The target is an EVE domain-containing protein from Thermococcus.

Target sequence: MGSLAKYWIETSGPPTIDYIGKILVSPADKGYWKNMEKVSKGDIVYHYITSKGPEPVRRSFIGKSTVKEPAVQYDLDGMLDYVQSIIGENWDSRWEEFAKNRWGDYETFYIVELENFQRFSPPIPLKILKGVFRPTPMYLRSAPMKLVTMLEKGI

Starting minibinder sequence: SIDDLSEEAKDELLTIVFNLIEKISNKSDEAGEYEDKSNKVIKFLIRLASKLGGGDASIKEYAEEFFDFDD

All structures and binding outcomes here are computed predictions, and none has been measured.

Q: Is the binder's Asp70Gln variant predicted to bind worse than the starting design?

A: No, it is equivalent. Asp70, in the binder's C-terminal loop, forms a salt bridge with target Arg134, which the neutral glutamine only grazes. Contacts appear elsewhere, including a hydrogen bond from binder Ser28 to the same arginine, and may offset the loss. The starting design remains the template, meaning the best design so far, on which each variant is built.

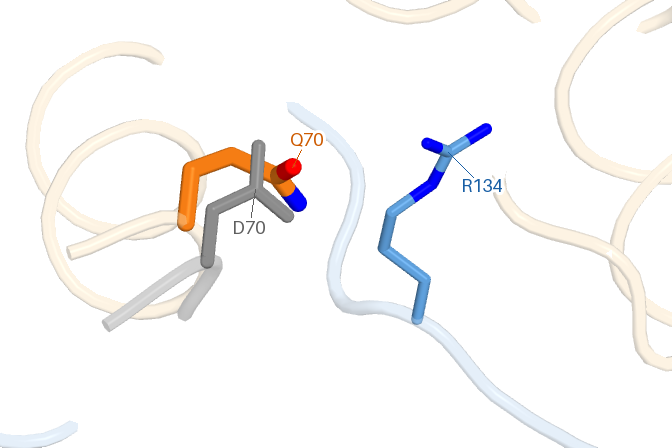
Asp70Gln beside target Arg134, with the old side chain gray, the new one orange and the target blue. Throughout, dashed lines are the polar contacts of just the one model drawn; the text follows the consensus of the predictions, so the two can differ.

Q: Does Phe18Ile raise predicted binding?

A: It doesn't; binding is flat. Phe18 in the binder's first helix rests against target Tyr32 and Met138, and isoleucine keeps both contacts. The aromatic ring therefore seems dispensable here. The template is unchanged.

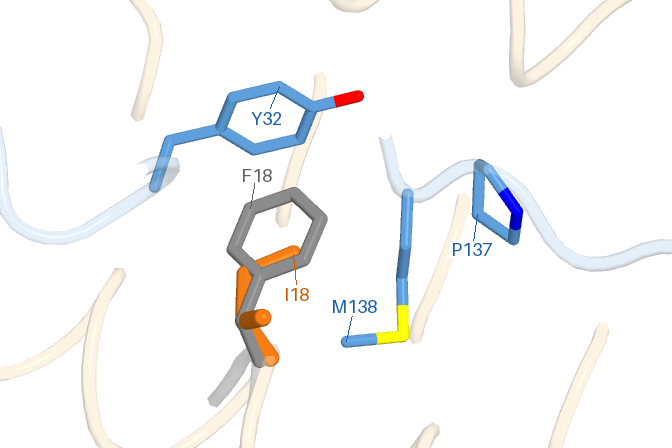
Phe18Ile with target Tyr32, Pro137 and Met138.

Q: Does Ser58Glu weaken or strengthen the modelled association with the target?

A: It does neither. In the binder's third helix, Ser58 touches target Arg102. Glutamate makes a salt bridge with that arginine, hydrogen-bonds to target Trp103 and lies against Trp33 and Tyr106. The contacts don't explain why this brings no gain, and the mutation is not kept.

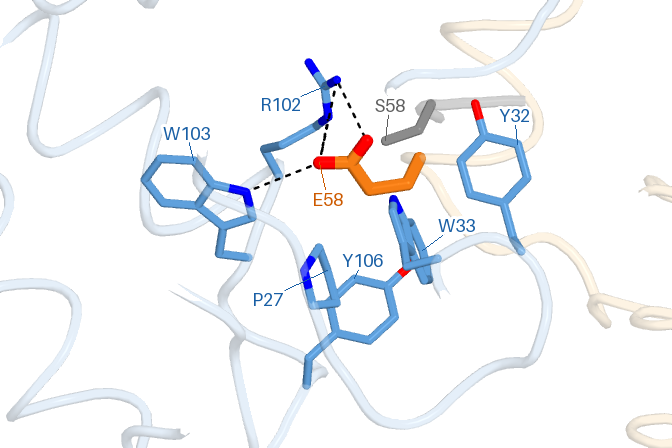
Ser58Glu among target Trp33, Arg102, Trp103 and Tyr106.

Q: Is the variant combining Asn39Trp, Ile42Trp and Asp56Met expected to bind worse than the template?

A: Yes, it is worse. In the binder's second helix, Trp39 leans on target Arg134 where asparagine offers a hydrogen bond, and Trp42 reaches target Thr136. At binder loop position 56, methionine trades a hydrogen bond to target Tyr106 for packing against Tyr32, Trp33 and Tyr106. Binder Asp11 and Tyr34 also lose hydrogen bonds to the target backbone. The added bulk may shift the fit, but no single mutation can be blamed, and all three are dropped.

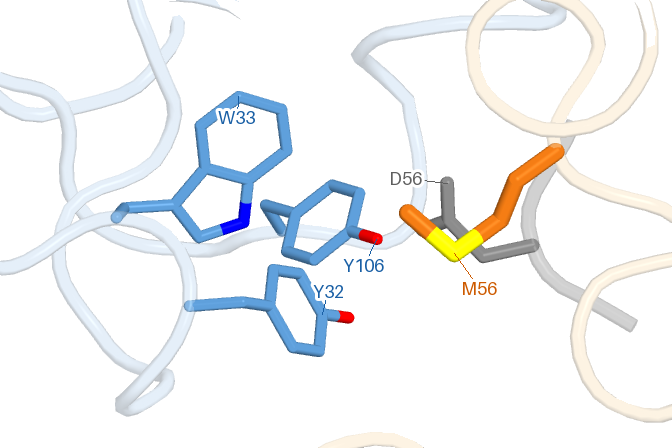
Asp56Met with target Tyr32, Trp33 and Tyr106.

Q: Does Glu61Gln improve computed binding?

A: It doesn't; binding holds level. The salt bridge from this third-helix position to target Arg102 becomes a hydrogen bond, which suggests that the negative charge is not essential. The template keeps its glutamate.

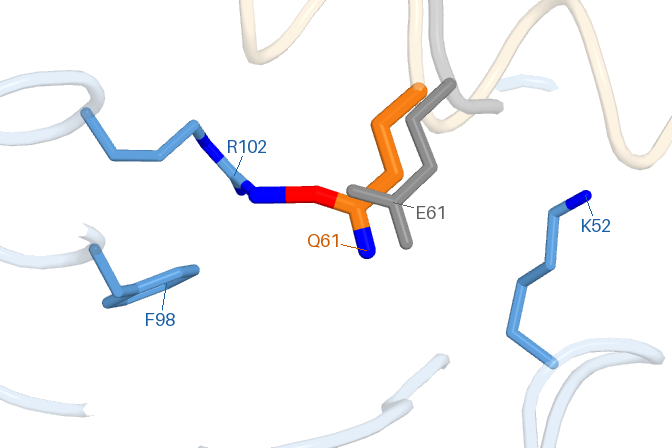
Glu61Gln near target Lys52, Phe98 and Arg102.

Q: Does Ile21Ala weaken or strengthen the predicted association?

A: It weakens it. Ile21 in the binder's first helix sits against target Pro137, whereas alanine makes no consistent target contact. Binder Tyr34 also loses its hydrogen bond to the backbone of target Phe133. A proline ring offers a nonpolar surface, and a methyl group is probably too short to cover it. Isoleucine stays.

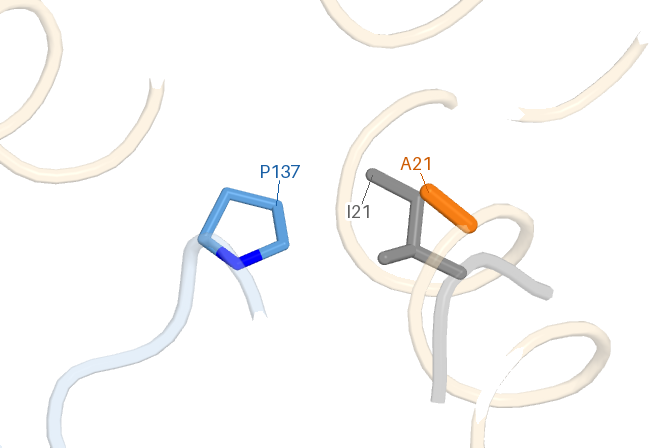
Ile21Ala beside target Pro137.

Q: Is the variant with Leu14Phe, Ile21Pro and Phe69Tyr a worse predicted binder than the template?

A: Yes, far worse. It cannot be placed reliably on the target, so its contacts are unknown. In the template, Leu14 grazes target Tyr32, Ile21 covers target Pro137, and Phe69 meets target Leu126, Arg134 and Pro135. Proline lacks the backbone hydrogen that a helix uses and could distort the first helix, though this variant does not isolate it. The set is discarded.

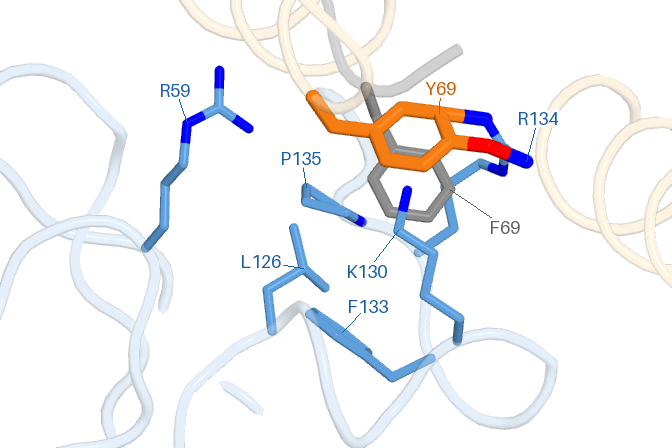
Phe69Tyr with target Leu126, Lys130, Arg134 and Pro135.

Q: Does Glu61Arg raise modelled binding?

A: It doesn't; binding is about the same. The salt bridge with target Arg102 gives way to two positive charges close together, and binder Asp11 and Ser58 lose contacts. Since both neutralizing and reversing the charge are tolerated, the bridge probably contributes little. The template stands.

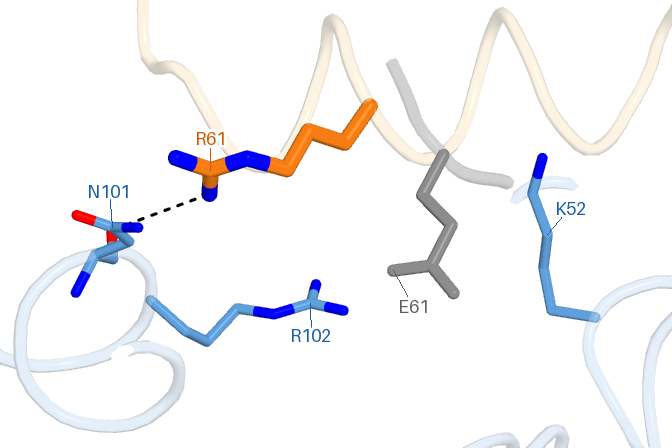
Glu61Arg near target Lys52, Asn101 and Arg102.

Q: Do Glu61Gln, Tyr62Asn and Phe69Val together weaken or strengthen the computed association?

A: They weaken it. All lie in the binder's third helix. Tyr62 hydrogen-bonds to the backbone of target Thr11 and fits among Thr11, Tyr32, Pro137 and Tyr139, while asparagine engages only Pro137. Binder Val69 keeps target Leu126 and Pro135 but loses Arg134. Glu61Gln alone is neutral, so losing one or both aromatic rings is the likelier cause. None of the mutations is kept.

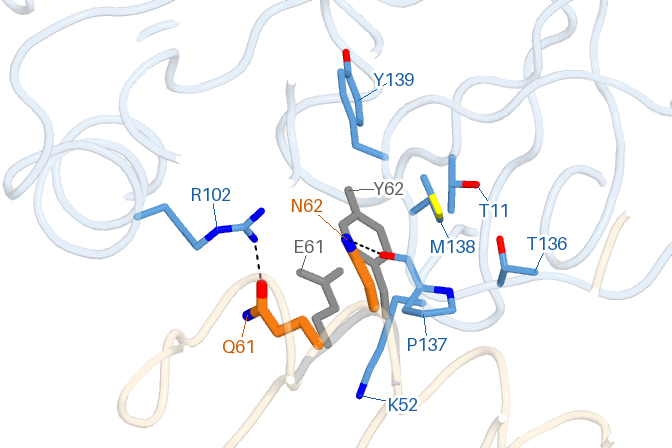
Tyr62Asn and Glu61Gln with target Thr11, Arg102, Pro137 and Tyr139.

Q: Is Phe69Tyr on its own predicted to bind worse than the template?

A: No, it is equivalent. Tyrosine preserves the ring's contacts with target Leu126, Arg134 and Pro135, adds Lys130, and hydrogen-bonds to the backbone of Gly131. These additions bring no clear gain, so phenylalanine stays. The result also suggests that the large drop with Leu14Phe, Ile21Pro and Phe69Tyr does not come from the tyrosine alone.

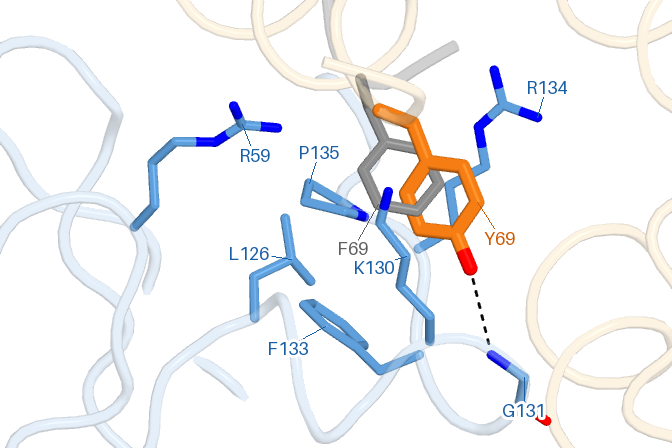
Phe69Tyr among target Leu126, Lys130, Gly131, Arg134 and Pro135.

Q: Does Asn39Leu increase expected binding?

A: It doesn't; binding is flat. The second helix gives up a hydrogen bond to target Arg134, which leucine only brushes. Binder Phe66 gains contacts while Asp11 and Tyr34 lose some, so the changes may cancel in this template. The variant is set aside.

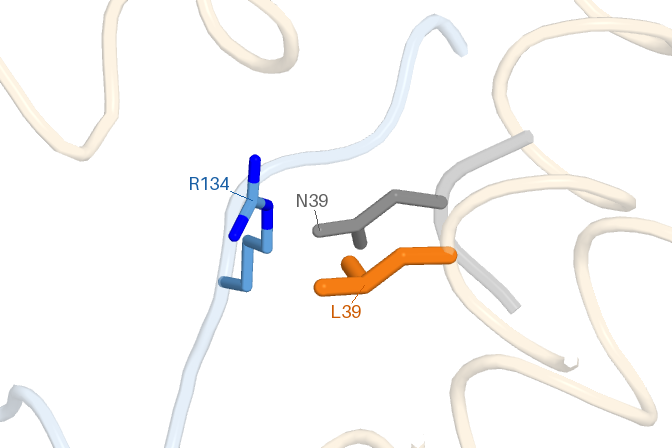
Asn39Leu beside target Arg134.

Q: Does the combination of Asp11Tyr, Tyr62Pro and Phe69Ile weaken or strengthen the modelled association?

A: It weakens it. Tyr11 in the binder's first helix still touches target Lys30 but lacks the hydrogen bond to the backbone of Gly31. Binder Pro62 retains only target Pro137, which binder Ile21 no longer covers, and binder Ile69 misses target Arg134. Removing the rings at positions 62 and 69 again accompanies a loss, and proline may also strain the third helix, but the effects cannot be separated. The template is unchanged.

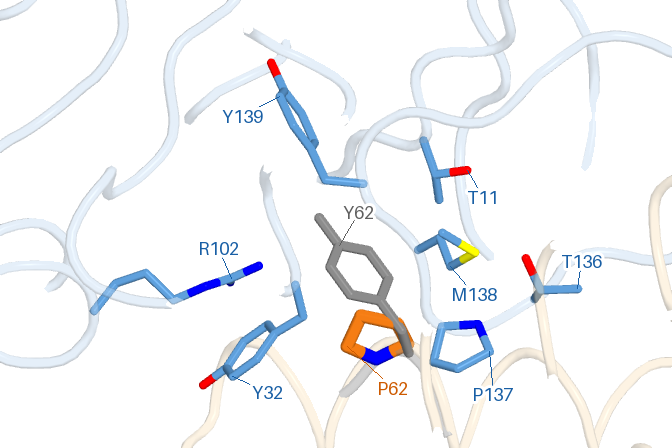
Tyr62Pro with target Thr11, Tyr32, Pro137 and Tyr139.

Q: Is the Thr15Ser variant computed to bind worse than the template?

A: No, it is about equal. Threonine in the first helix touches target Lys34, and the smaller serine touches target Gly31 instead. One modest contact appears to substitute for another, and serine is not adopted.

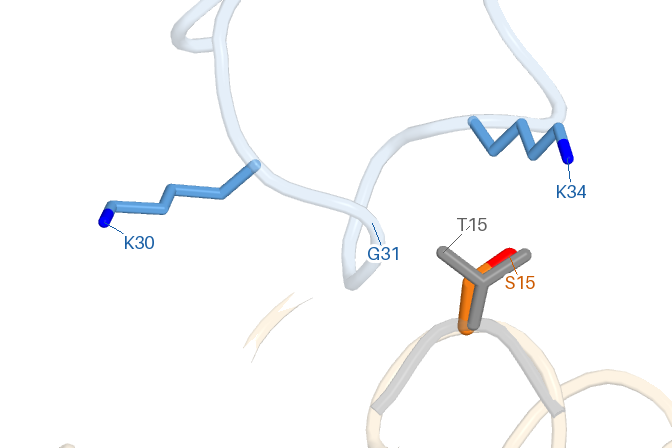
Thr15Ser near target Lys30, Gly31 and Lys34.

Q: Does Ser25Gly raise predicted binding?

A: It doesn't; binding stays level. Both residues only skim target Thr136 and Arg141 from the first helix, so there is probably little to lose with the side chain. Glycine tends to destabilize helices, but no penalty shows here. The template keeps serine.

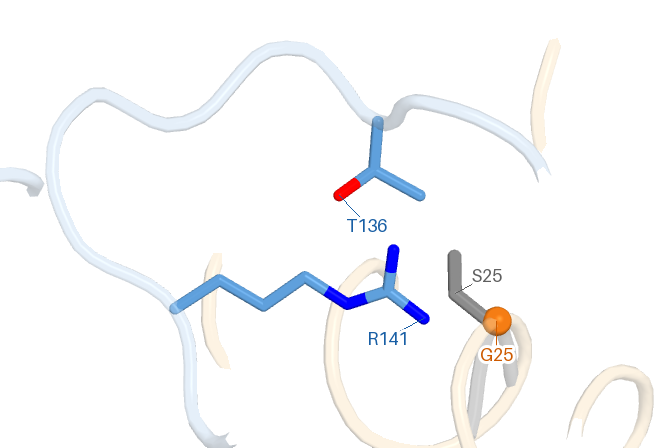
Ser25Gly with target Thr136 and Arg141.

Q: Does the variant carrying Asp11Glu, Glu22Ser and Asp56Phe weaken or strengthen the expected association?

A: It weakens it greatly, and no trustworthy bound arrangement emerges. In the template's first helix, Glu22 hydrogen-bonds to target Asn35 and Ser142 and lies against Met138, a set of contacts that serine may be too short to make. Binder Asp11 and Asp56 also supply hydrogen bonds, to target Gly31 and Tyr106 respectively, so the cause remains open. All three mutations are dropped.

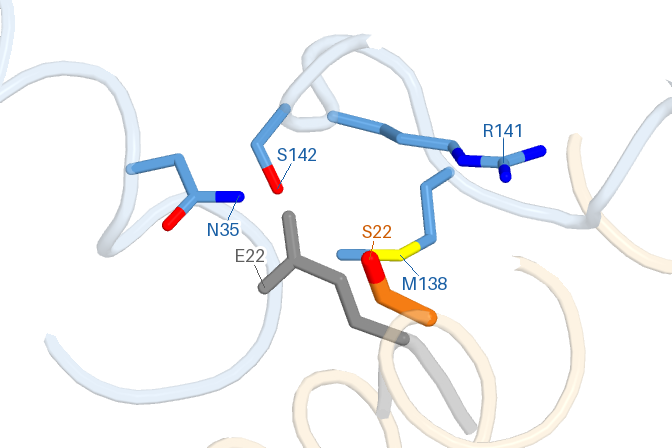
Glu22Ser, overlaid on the template's pose, with target Asn35, Met138, Arg141 and Ser142.

Q: Is the variant with Phe18Gln, Asp29Ala and Ser58Met predicted to bind worse than the template?

A: No, it is better, and it becomes the new template. Binder Gln18 keeps the contacts with target Tyr32 and Met138. Near the end of the first helix, Ala29 stays against target Val132 and Pro144 but gives up aspartate's contact with Phe133, hydrogen bond to the Arg134 backbone and salt bridge with Arg141. Binder Met58 touches target Trp33 as well as Arg102, and binder Ile21 gains target Thr136 and Met138.

Alanine may suit its nonpolar neighbours better than a charge does, and methionine may benefit from the tryptophan's broad face. Because the mutations arrive together, none can take the credit.

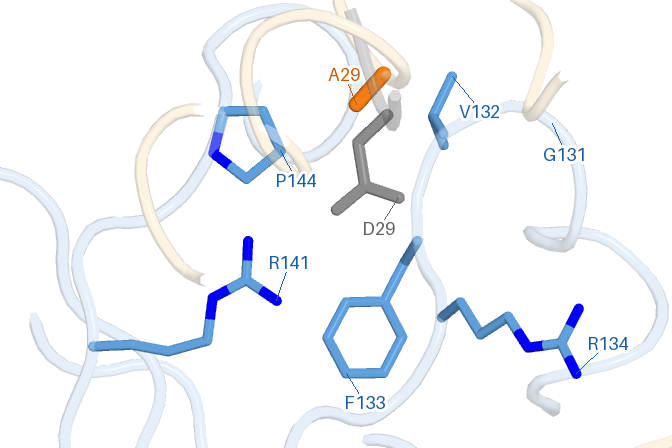
Asp29Ala among target Val132, Phe133, Arg134, Arg141 and Pro144.

Q: Does Asn39Leu raise computed binding on this new template?

A: It does, and it is carried forward. Here binder Asn39 hardly reaches target Arg134, so there is no hydrogen bond to sacrifice. Leucine settles against the arginine, plausibly along its nonpolar stem, and binder Glu33 gains a backbone-to-backbone hydrogen bond with target Gly131. The same mutation is neutral in the starting design, so its value depends on the surrounding sequence.

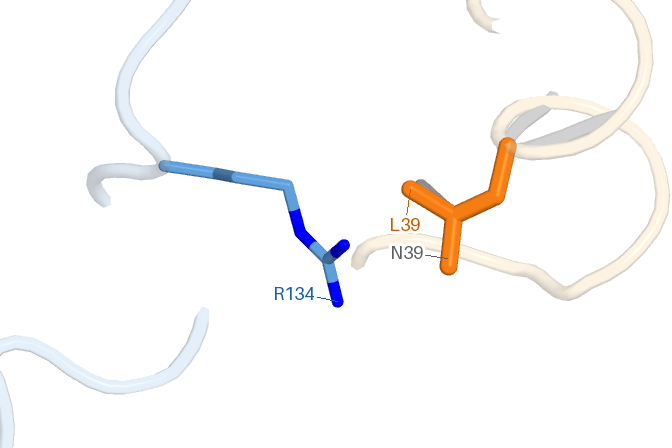
Asn39Leu next to target Arg134.

Q: Does Thr15Val weaken or strengthen the predicted association?

A: It strengthens it, and valine joins the template. Threonine by now only brushes target Gly31, while valine rests on both Gly31 and Tyr32. Other contacts shift too: binder Gln18 leaves target Tyr32 and hydrogen-bonds to the backbone of Pro137, which binder Ile21 now touches. Valine has threonine's shape with a methyl in place of the hydroxyl. Together with serine's flat result, this suggests that the site favors a nonpolar surface.

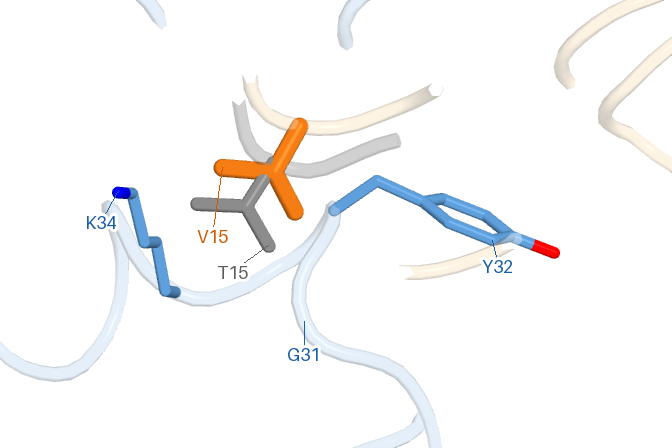
Thr15Val with target Gly31, Tyr32 and Lys34.

Q: Is the Tyr34Phe variant modelled as a worse binder than the template?

A: No, it is equivalent. From the loop after the binder's first helix, either ring lies along target Gly131, Val132, Phe133 and Arg134. Phenylalanine loses the hydrogen bond to the Arg134 backbone at no evident cost, so the hydroxyl seems optional. The template keeps tyrosine.

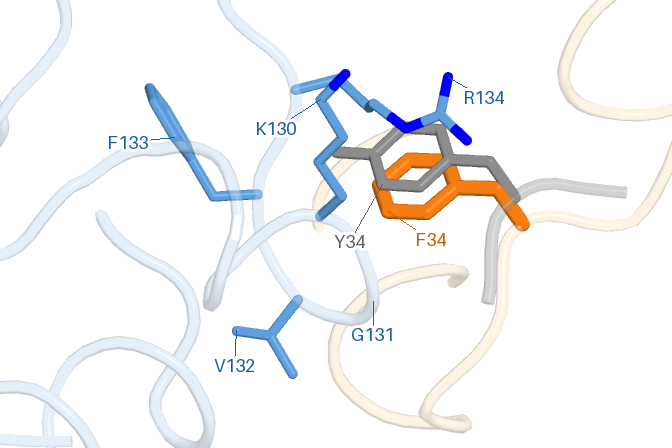
Tyr34Phe alongside target Gly131, Val132, Phe133 and Arg134.

Q: Which design comes out best overall?

A: The one carrying Thr15Val, Phe18Gln, Asp29Ala, Asn39Leu and Ser58Met. It is predicted to bind far better than the starting design, and its interface is modelled with confidence.

Final sequence: SIDDLSEEAKDELLVIVQNLIEKISNKSAEAGEYEDKSLKVIKFLIRLASKLGGGDAMIKEYAEEFFDFDD

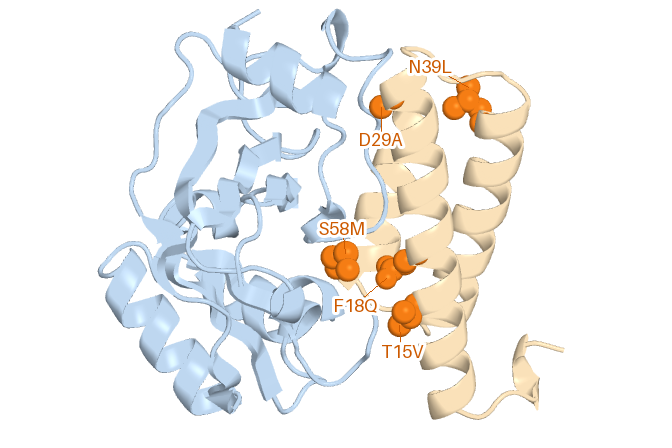
The final complex, with the target pale blue, the binder pale orange and the side chains that differ from the start as orange spheres.

Q: What does this target want from a binder?

A: The predictions favor nonpolar cover for the target loop running from Gly131 to Tyr139. The clearest case is binder Ile21, which lies over target Thr136, Pro137 and Met138, and where alanine falls short. Aromatic rings appear preferred at binder position 62, by target Thr11 and Pro137, and position 69, by target Leu126, Arg134 and Pro135, although the losses there come from combined mutations. Phenylalanine and tyrosine serve about equally at binder positions 34 and 69.

Around that core, the predictions favor modest hydrophobic side chains: binder Val15 against target Gly31 and Tyr32, and binder Leu39 against target Arg134. Both gains arise with the binder's Gln18, Ala29 and Met58 already present, a trio favored as a group. Binder Glu22, Asn26, Glu30 and Glu65 supply hydrogen bonds in the final model and are reasonable to keep, though none is tested alone. The salt bridges from binder positions 61 and 70 look replaceable.

The predictions argue against shrinking binder Ile21 and, less directly, against prolines within the helices, removing both rings at positions 62 and 69, or crowding the second helix with tryptophans. Extra hydrogen bonds and salt bridges do not by themselves ensure better predicted binding.